# Minibinder variants against a PD(D/E)XK endonuclease domain-containing protein

Target sequence: MTYDPAIVGRYGKLVELWATDRYPLTLDYPVVDELKFDASDEDRRPWDVKGSMVNSVRPTFKFWENQHETLGDADGGYALVWYRAEGREITVVSSWTVRARDLEITNWTNPGEAHHRSHSREAQIPARELHIDN

Starting binder, 68 residues: MIVEENKKYGLTLIVDPKTGQETLRLYDAKDDDDDPSLSPEEQDFKREIKLKRIYKEHIRKARKKMAQ

Computed backbone of the complex, before any changes:
């Protein structure tokens, strides 16, 4: 299944809007330690909104080590949204938040491409493993 | 069930009354909504601002009104 890149980019924006309405977050794109995040909480801590599409082959959330360390130092976190997408629709299946300090990530790997614009290790964690919803 | 129909604004919120599950649907932005004098980056920024405005002005208000 191939999605139009312009439409897929809009899924991410919809997820950001949905999550910052669902949680007490402001979508103000704060910059911390030269890294740009999606939102700030009520205490002005940085937060990143991440989506994972349930209808992909293997749904994961992707993390960057530099962002994760910065969020941990700032006591910020992630709003994670597991969603289904079809055409021009997204349906939120589940969502939750987690502080970066509370999320242990141990499978950092180099991205492996010389053309990568930002230099940081990445980790992909299956969305199912992060889901804590009852 | 459509909670807020805003075809005029390009975004609709649909809430399943049984589960509360929420769906956001984008309507087609016609090509004539794009300004050909703008670069692709400027057009993307304009669309992002439009989505933020629609969400704040219509979807949030409709959801709050429905919850009352």
């Amino acid at each position: 299944m191939t999605y139009d890149p312009a439409i897929v980019g809009r899924y991410g924006k919809l997820v950001e809007l949905w999550a910052t309405d669902r949680y007490p977050l402001t979508l103000d794109y704060p910059v911390v330690d030269e890294l740009k995040f999606d939102a700030s909480d009520e205490d002005r801590r940085p937060w990143d909104v991440k989506g994972s599409m349930v209808n992909s082959v293997r749904p994961t959330f992707k993390f960057w080590e530099n962002q994760h360390e910065t969020l941990g130092d700032a006591d910020g976190g992630y709003a994670l949204v597991w969603y289904r997408a079809e055409g021009r629709e997204i349906t939120v299946v589940s969502s939750w938040t987690v502080r970066a300090r509370d999320l242990e990530i141990t499978n950092w790997t180099n991205p492996g491409e010389a053309h990568h614009r930002s230099h940081s290790r990445e980790a992909q964690i299956p969305a199912r493993e992060l889901h804590i919803d009852n | 069930m459509i909670v807020e129909e805003n075809k005029k604004y390009g975004l609709t919120l649909i809430v399943d009354p049984k589960t509360g599950q929420e769906t956001l649907r984008l309507y087609d932005a016609k090509d004539d909504d794009d300004d050909p004098s703008l670069s692709p980056e400027e057009q993307d920024f304009k669309r992002e601002i439009k989505l933020k405005r629609i969400y704040k002005e219509h979807i949030r208000k409709a959801r709050k009104k429905m919850a009352q």

The site on this PD(D/E)XK endonuclease domain-containing protein combines a strand edge with a helix face. The binder's third strand pairs with the backbone of target R88, I90 and V92, laying binder L24 and L26 against target L14. The binder's helix covers target L17 and W18. Charged target residues, including R10, K13, D21 and R88, border this hydrophobic patch.

All structures here are predicted, and every effect on binding is computed from them rather than measured. Each round mutates the parent sequence, meaning the best design so far.

## Round 1: D28E

With D28E, the binder is predicted to grip the target less well. Binder D28 sits in a loop and forms a salt bridge with target R88. Glutamate keeps the charge and adds one methylene, but the variant cannot be placed reliably on the target, so contacts do not explain the loss. The parent sequence stays.

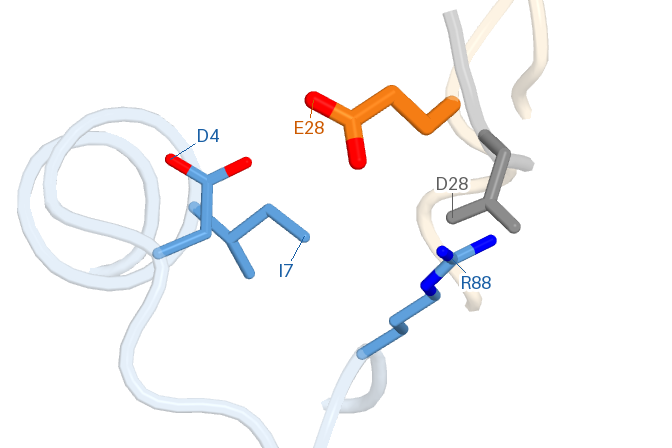
D28E near target D4, I7 and R88, with the old side chain in gray, the new one in orange and target residues in blue. The close-ups each come from a single predicted structure, whose polar contacts are dashed; the text follows the consensus of the predictions, so the two can differ.

## Round 2: R47E+Y55H

After R47E+Y55H, predicted affinity is about level with the parent sequence. In the binder's helix, R47 sits near the like charge of target R10, whereas E47 forms salt bridges with target R10 and R88. Binder Y55 lies against target L17, W18 and D21; H55 instead meets K13, L17, L27 and Y29 and hydrogen-bonds to E16.

The binder shifts, bringing its Y9 onto target L17 while its L24 leaves target W18 and I90. Gains and losses may cancel. Neither mutation is kept.

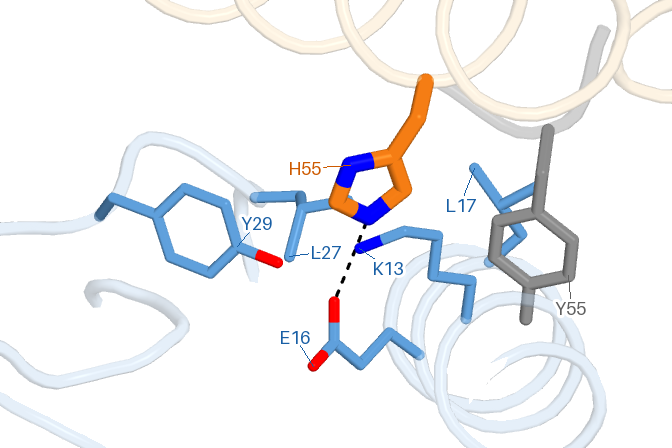
Y55H, with the old binder laid onto the new pose, among target K13, E16, L17, L27 and Y29.

## Round 3: E48R

E48R raises the binder's computed affinity. This helix position gives up a salt bridge with target K13 for one with E16, and also rests against target Y29 and hydrogen-bonds to it. Elsewhere, target R10 gains a salt bridge with binder D28 and is no longer close to binder R47. These gains plausibly outweigh placing arginine beside the positive K13. E48R is carried forward.

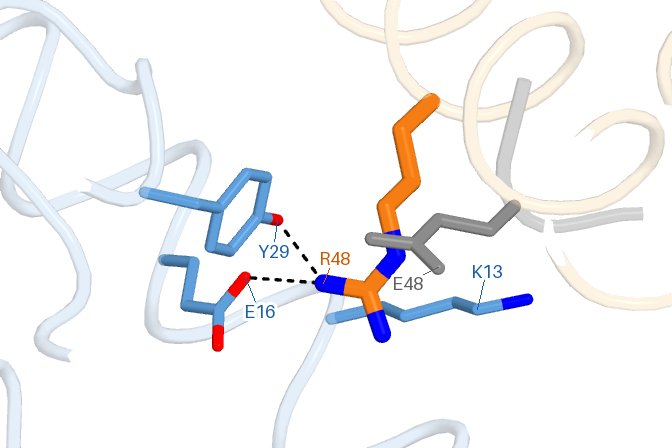
E48R beside target K13, E16 and Y29.

## Round 4: E22Q

Introducing E22Q sharply lowers predicted affinity. Binder E22, in the pairing strand, lies against target W18 and shares a backbone hydrogen bond with target V92. Glutamine removes the charge but could in principle do both. The model finds no dependable arrangement for the complex, leaving the cause open, and the mutation is not kept.

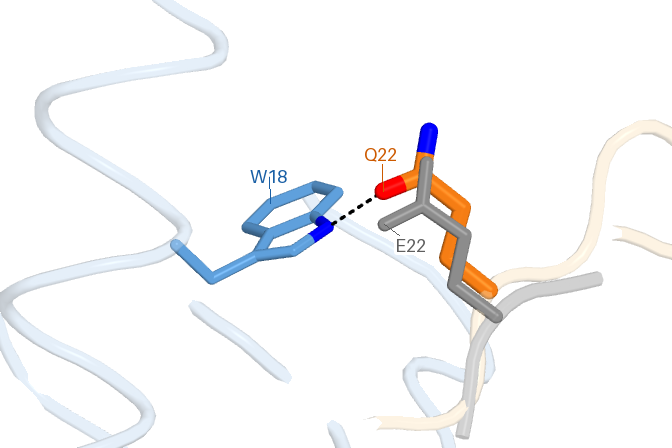
E22Q beside target W18.

## Round 5: Y27D

Carrying Y27D, the binder is expected to attach much more firmly. The loop tyrosine leans on target R88, while aspartate forms a salt bridge with it. The backbone of binder L26 also gains a hydrogen bond to target R10. A small acid probably suits this arginine-rich corner better than an aromatic ring does. Y27D joins the parent sequence.

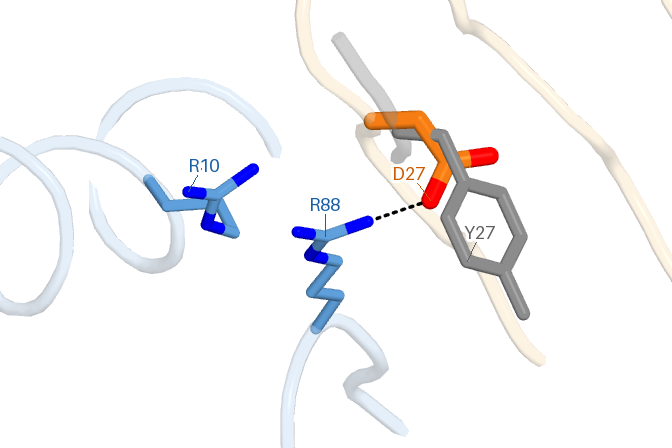
Y27D with target R10 and R88.

## Round 6: Q21E+K52A

With Q21E+K52A, the modelled grip is about the same. On the binder's strand, E21 keeps the contact with target T91 and adds a salt bridge to target R84. In the helix, K52 packs against and hydrogen-bonds to target L17 and T20, whereas alanine only grazes L17. Binder K56 picks up a bond to the T20 backbone. The changes may offset each other, and neither mutation is retained.

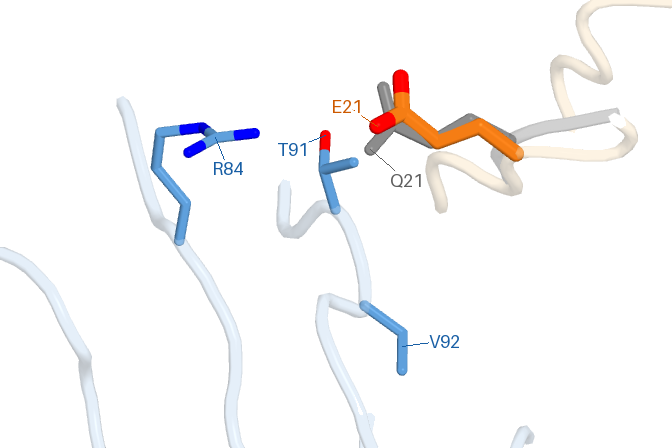
Q21E near target R84, T91 and V92.

## Round 7: E22Q+D32V

After E22Q+D32V, the binder shows a predicted gain in affinity over the parent sequence. Binder Q22 preserves the packing against target W18 and the backbone pairing with V92. It trades glutamate's hydrogen bond to W18 and salt bridge with target R22 for a hydrogen bond to target D21. Binder R63 is no longer near the like charge of R22, though binder R48 loses its bond to target Y29. Loop position 32 makes no lasting contact as either residue.

E22Q alone fares far worse in round 4, so the difference may lie in D32V, in the Y27D now present, or in both. The pair is carried forward.

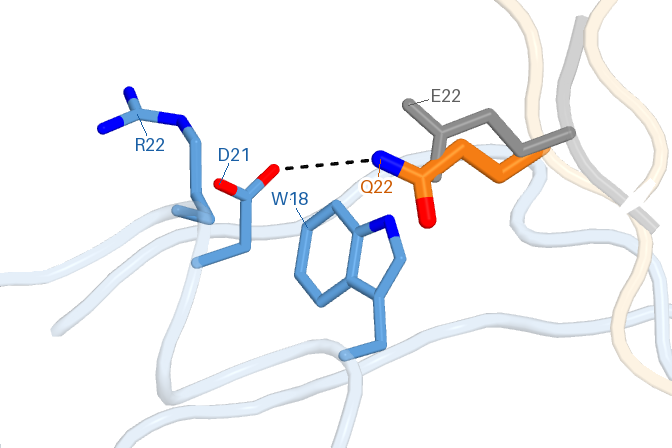
E22Q among target W18, D21 and R22.

## Round 8: I49Q+K52V

I49Q+K52V lifts computed affinity. Binder I49 has no stable target partner, while Q49 hydrogen-bonds to the backbone of target L27. Binder K52 only skims target L17, T26 and L27 in this parent, and valine settles against L17. Binder R48 regains its bond to target Y29 and binder K56 bonds to the target T20 backbone, while binder D44 loses a salt bridge with target K13.

Both helix mutations seem to match their surroundings, an amide facing backbone and a hydrophobe facing leucine, but their effects cannot be separated. Both are kept.

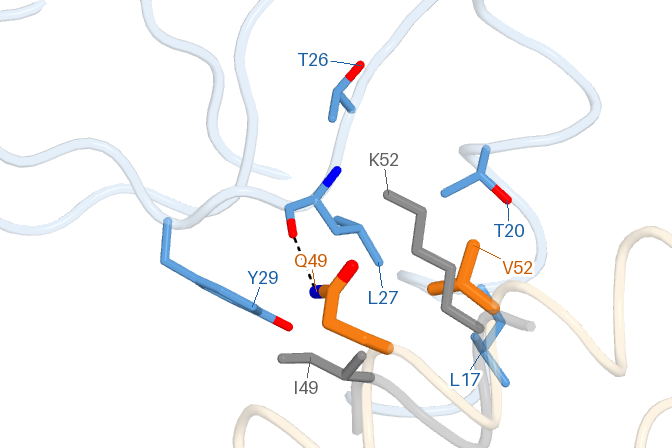
I49Q+K52V near target L17, T20, T26, L27 and Y29.

## Round 9: R48P+K56I

Introducing R48P+K56I greatly reduces expected affinity. In the parent sequence, R48 engages target K13, E16 and Y29, and K56 bonds to the backbone of target T20. The variant has no trustworthy bound structure. Neither new side chain can form those polar bonds, and proline may also disrupt the helix, so either could contribute. Both are dropped.

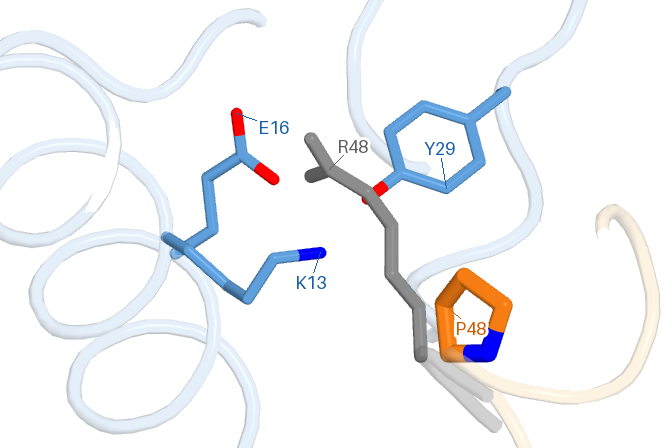
R48P beside target K13, E16 and Y29.

## Round 10: L26M

Carrying L26M, the binder is predicted to attach about as firmly. Methionine keeps leucine's packing against target R10 and L14 and its backbone bonds to R10 and R88, and also reaches target K13. Binder T23 adds packing against target T91. A flexible hydrophobe of similar size appears to serve equally well on this strand, and L26 stays.

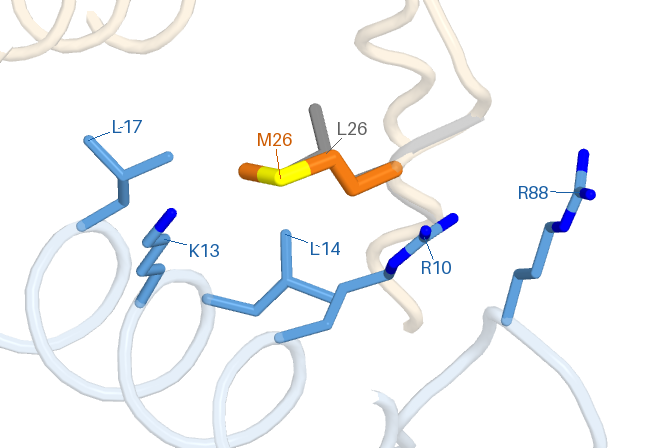
L26M among target R10, K13, L14, L17 and R88.

## Round 11: L26F+Y55I

With L26F+Y55I, the predicted grip is far weaker. Binder L26 covers target R10 and L14, and binder Y55 covers target L17, W18 and D21. No reliable placement emerges for the variant. A rigid ring might crowd the strand pairing, or isoleucine might cover too little of the target helix, but neither change is tested alone. The parent sequence stands.

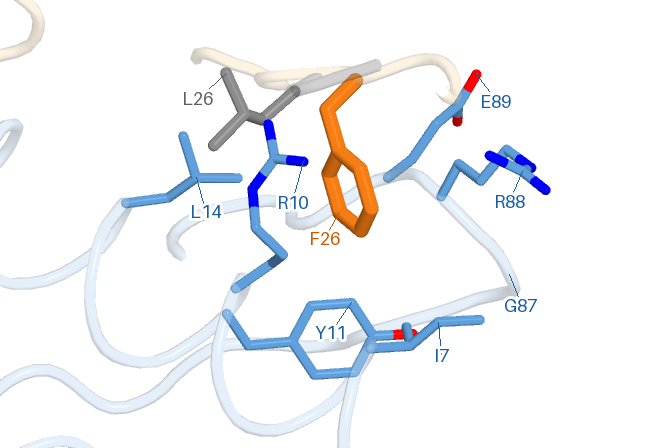
L26F with nearby target residues including R10, Y11, L14 and R88.

## Round 12: L51P

After L51P, the binder shows a large computed loss in affinity. Binder L51 rests on target L17 from within the helix. Proline lacks the backbone NH that a helix needs, so it likely distorts this segment as well as removing the leucine contact. The modelled complex is too uncertain to confirm that. L51 is retained.

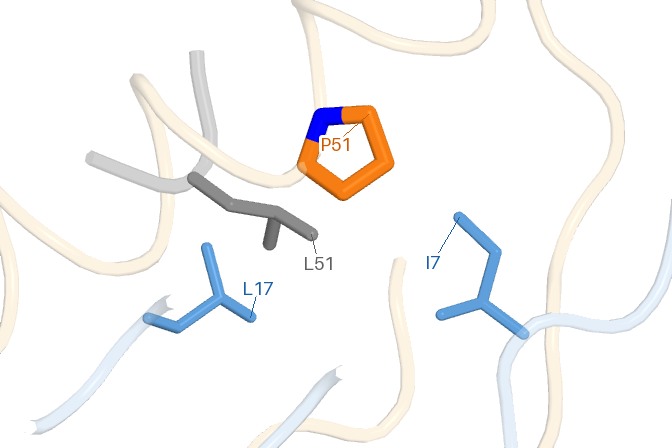
L51P with target I7 and L17.

## Round 13: D27Q+I59H

D27Q+I59H lowers predicted affinity steeply. Binder D27 now only brushes target R10 and R88, while I59, in the binder's helix, lies against target D21. The variant yields no credible docked arrangement. Removing a negative charge near the arginines could matter even without a close contact, as could replacing isoleucine with a polar ring. Neither mutation is kept.

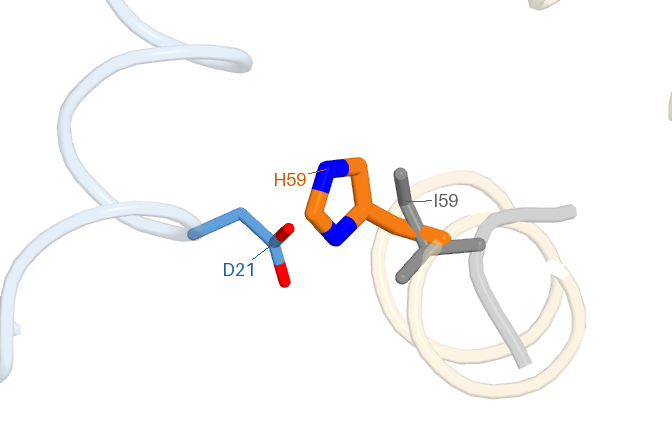
I59H beside target D21.

## Round 14: R48A+L51F

Introducing R48A+L51F cuts modelled affinity by a wide margin. Alanine loses the arginine's contacts with target K13, E16 and Y29, and phenylalanine scarcely reaches target L17, where leucine packs. The binder shifts: its L11 leaves L17, its Q22 bonds to target W18 instead of D21, and its L26 backbone releases target R10. Weakening neighbouring helix contacts seems to unsettle the strand too, though each mutation's share is unknown. Both are dropped.

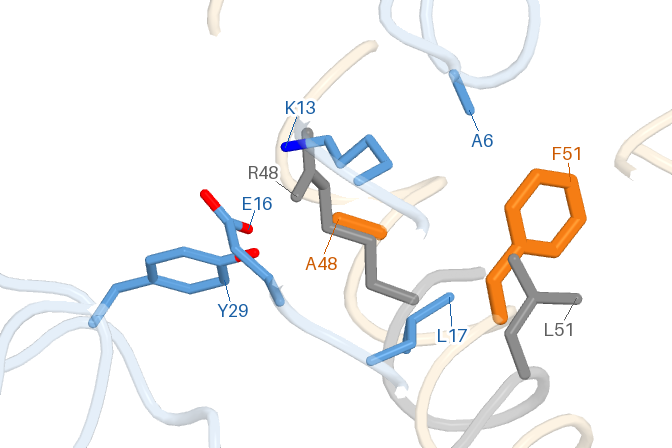
R48A+L51F with target A6, K13, E16, L17 and Y29.

## Round 15: F45I

Carrying F45I, the binder is expected to hold on with similar firmness. Either side chain at this helix position lies against target Y29, suggesting that the contact does not require a ring. Hydrogen bonds from binder R48 to target Y29 and from binder Q49 to the target L27 backbone disappear at little apparent cost. F45 stays.

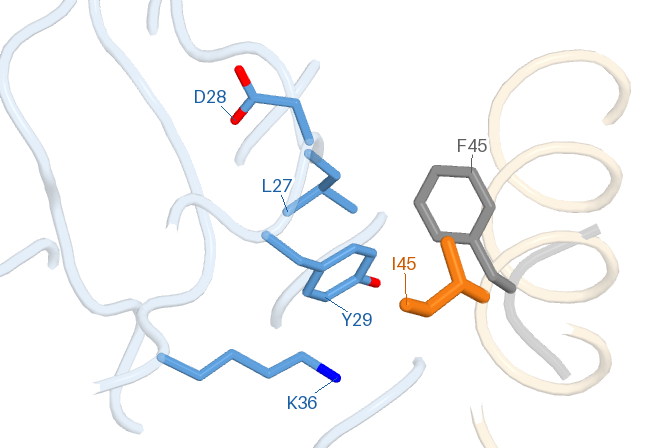
F45I near target L27, D28, Y29 and K36.

## Round 16: D28Y

With D28Y, the computed grip hardly changes. Binder D28 forms salt bridges with target R10 and R88, whereas tyrosine makes only glancing contact with R10. Binder R25 also ends up near the like charge of R88. The bridges appear dispensable in this parent, perhaps because binder D27 still supplies negative charge nearby. The mutation is not adopted.

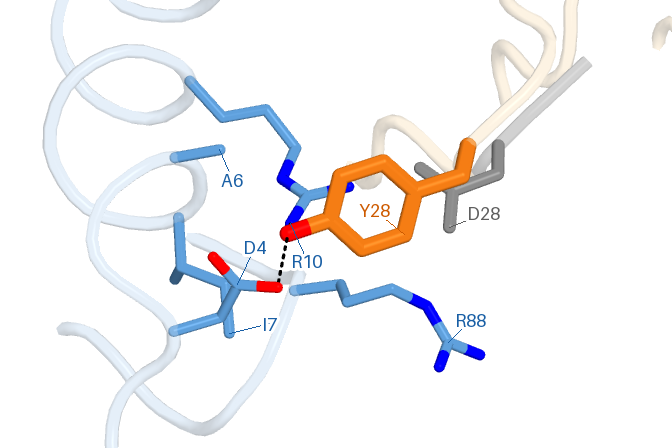
D28Y near target D4, A6, I7, R10 and R88.

## Round 17: D28N

After D28N, predicted affinity roughly matches the parent sequence. Asparagine keeps aspartate's size but replaces the salt bridges to target R10 and R88 with a hydrogen bond to R10. This again suggests that charge at this loop position adds little here. Binder D28 remains.

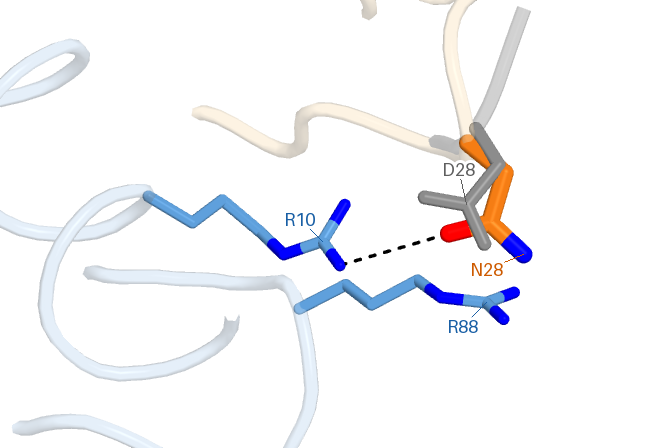
D28N beside target R10 and R88.

## Round 18: Q22L+D28W

Q22L+D28W lowers expected affinity. Binder L22 keeps the packing against target W18 and the backbone pairing with V92, but cannot hydrogen-bond to target D21. Neighbouring binder Q21 also loses its bond to the V92 backbone. Tryptophan gives up the aspartate's salt bridges and just grazes target R10.

Since tyrosine and asparagine are tolerated at binder position 28, the polar losses around position 22 are the likelier cause, although tryptophan's bulk may contribute. Neither mutation is kept.

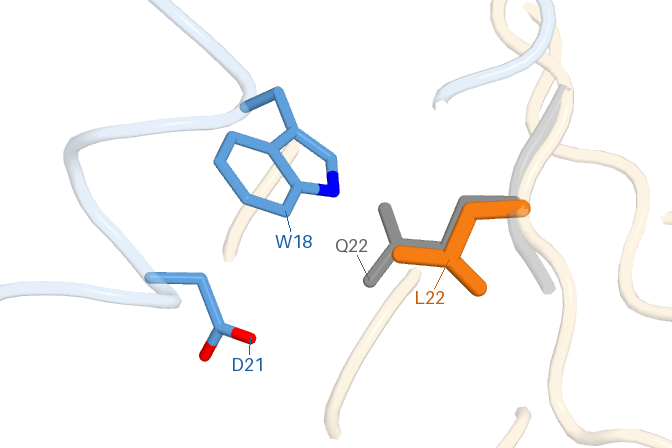
Q22L beside target W18 and D21.

## The best-ranked design

The best design carries E22Q+Y27D+D32V+E48R+I49Q+K52V. It is predicted to bind far better than the start, and its interface is modelled with confidence.

Final sequence: MIVEENKKYGLTLIVDPKTGQQTLRLDDAKDVDDDPSLSPEEQDFKRRQKLVRIYKEHIRKARKKMAQ

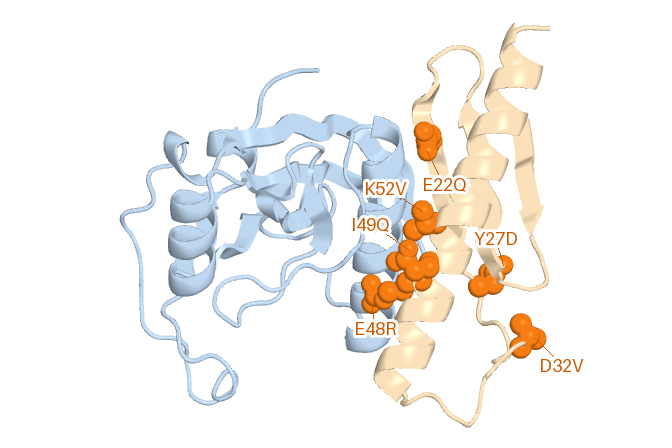
The whole final complex, with the target in pale blue, the binder in pale orange and side chains that differ from the start as orange spheres.

## What this target wants from a binder

The predictions favor a strand whose positions 22, 24 and 26 pair with the backbone of target V92, I90 and R88. Aliphatic side chains cover target L14: leucine at 24, and leucine or methionine at 26. Position 22 appears to suit a polar residue that can also lie against target W18, though the choice between glutamate and glutamine depends on the surrounding sequence.

In the binder's following loop, they favor aspartate over tyrosine at 27, near target R10 and R88. Position 28 accepts tyrosine or asparagine in the final background, but glutamate ranks worse in the starting one, so even conservative changes there need checking.

Along the binder's helix, they favor arginine at 48, reaching target E16 and Y29, with L51, V52 and Y55 gathered over target L17. Glutamine at 49 is supported together with valine at 52, and position 45 takes phenylalanine or isoleucine. The predictions argue against proline in this helix and against the pairs L26F+Y55I, D27Q+I59H and R48A+L51F. An added salt bridge does not assure a predicted gain when packing is lost elsewhere.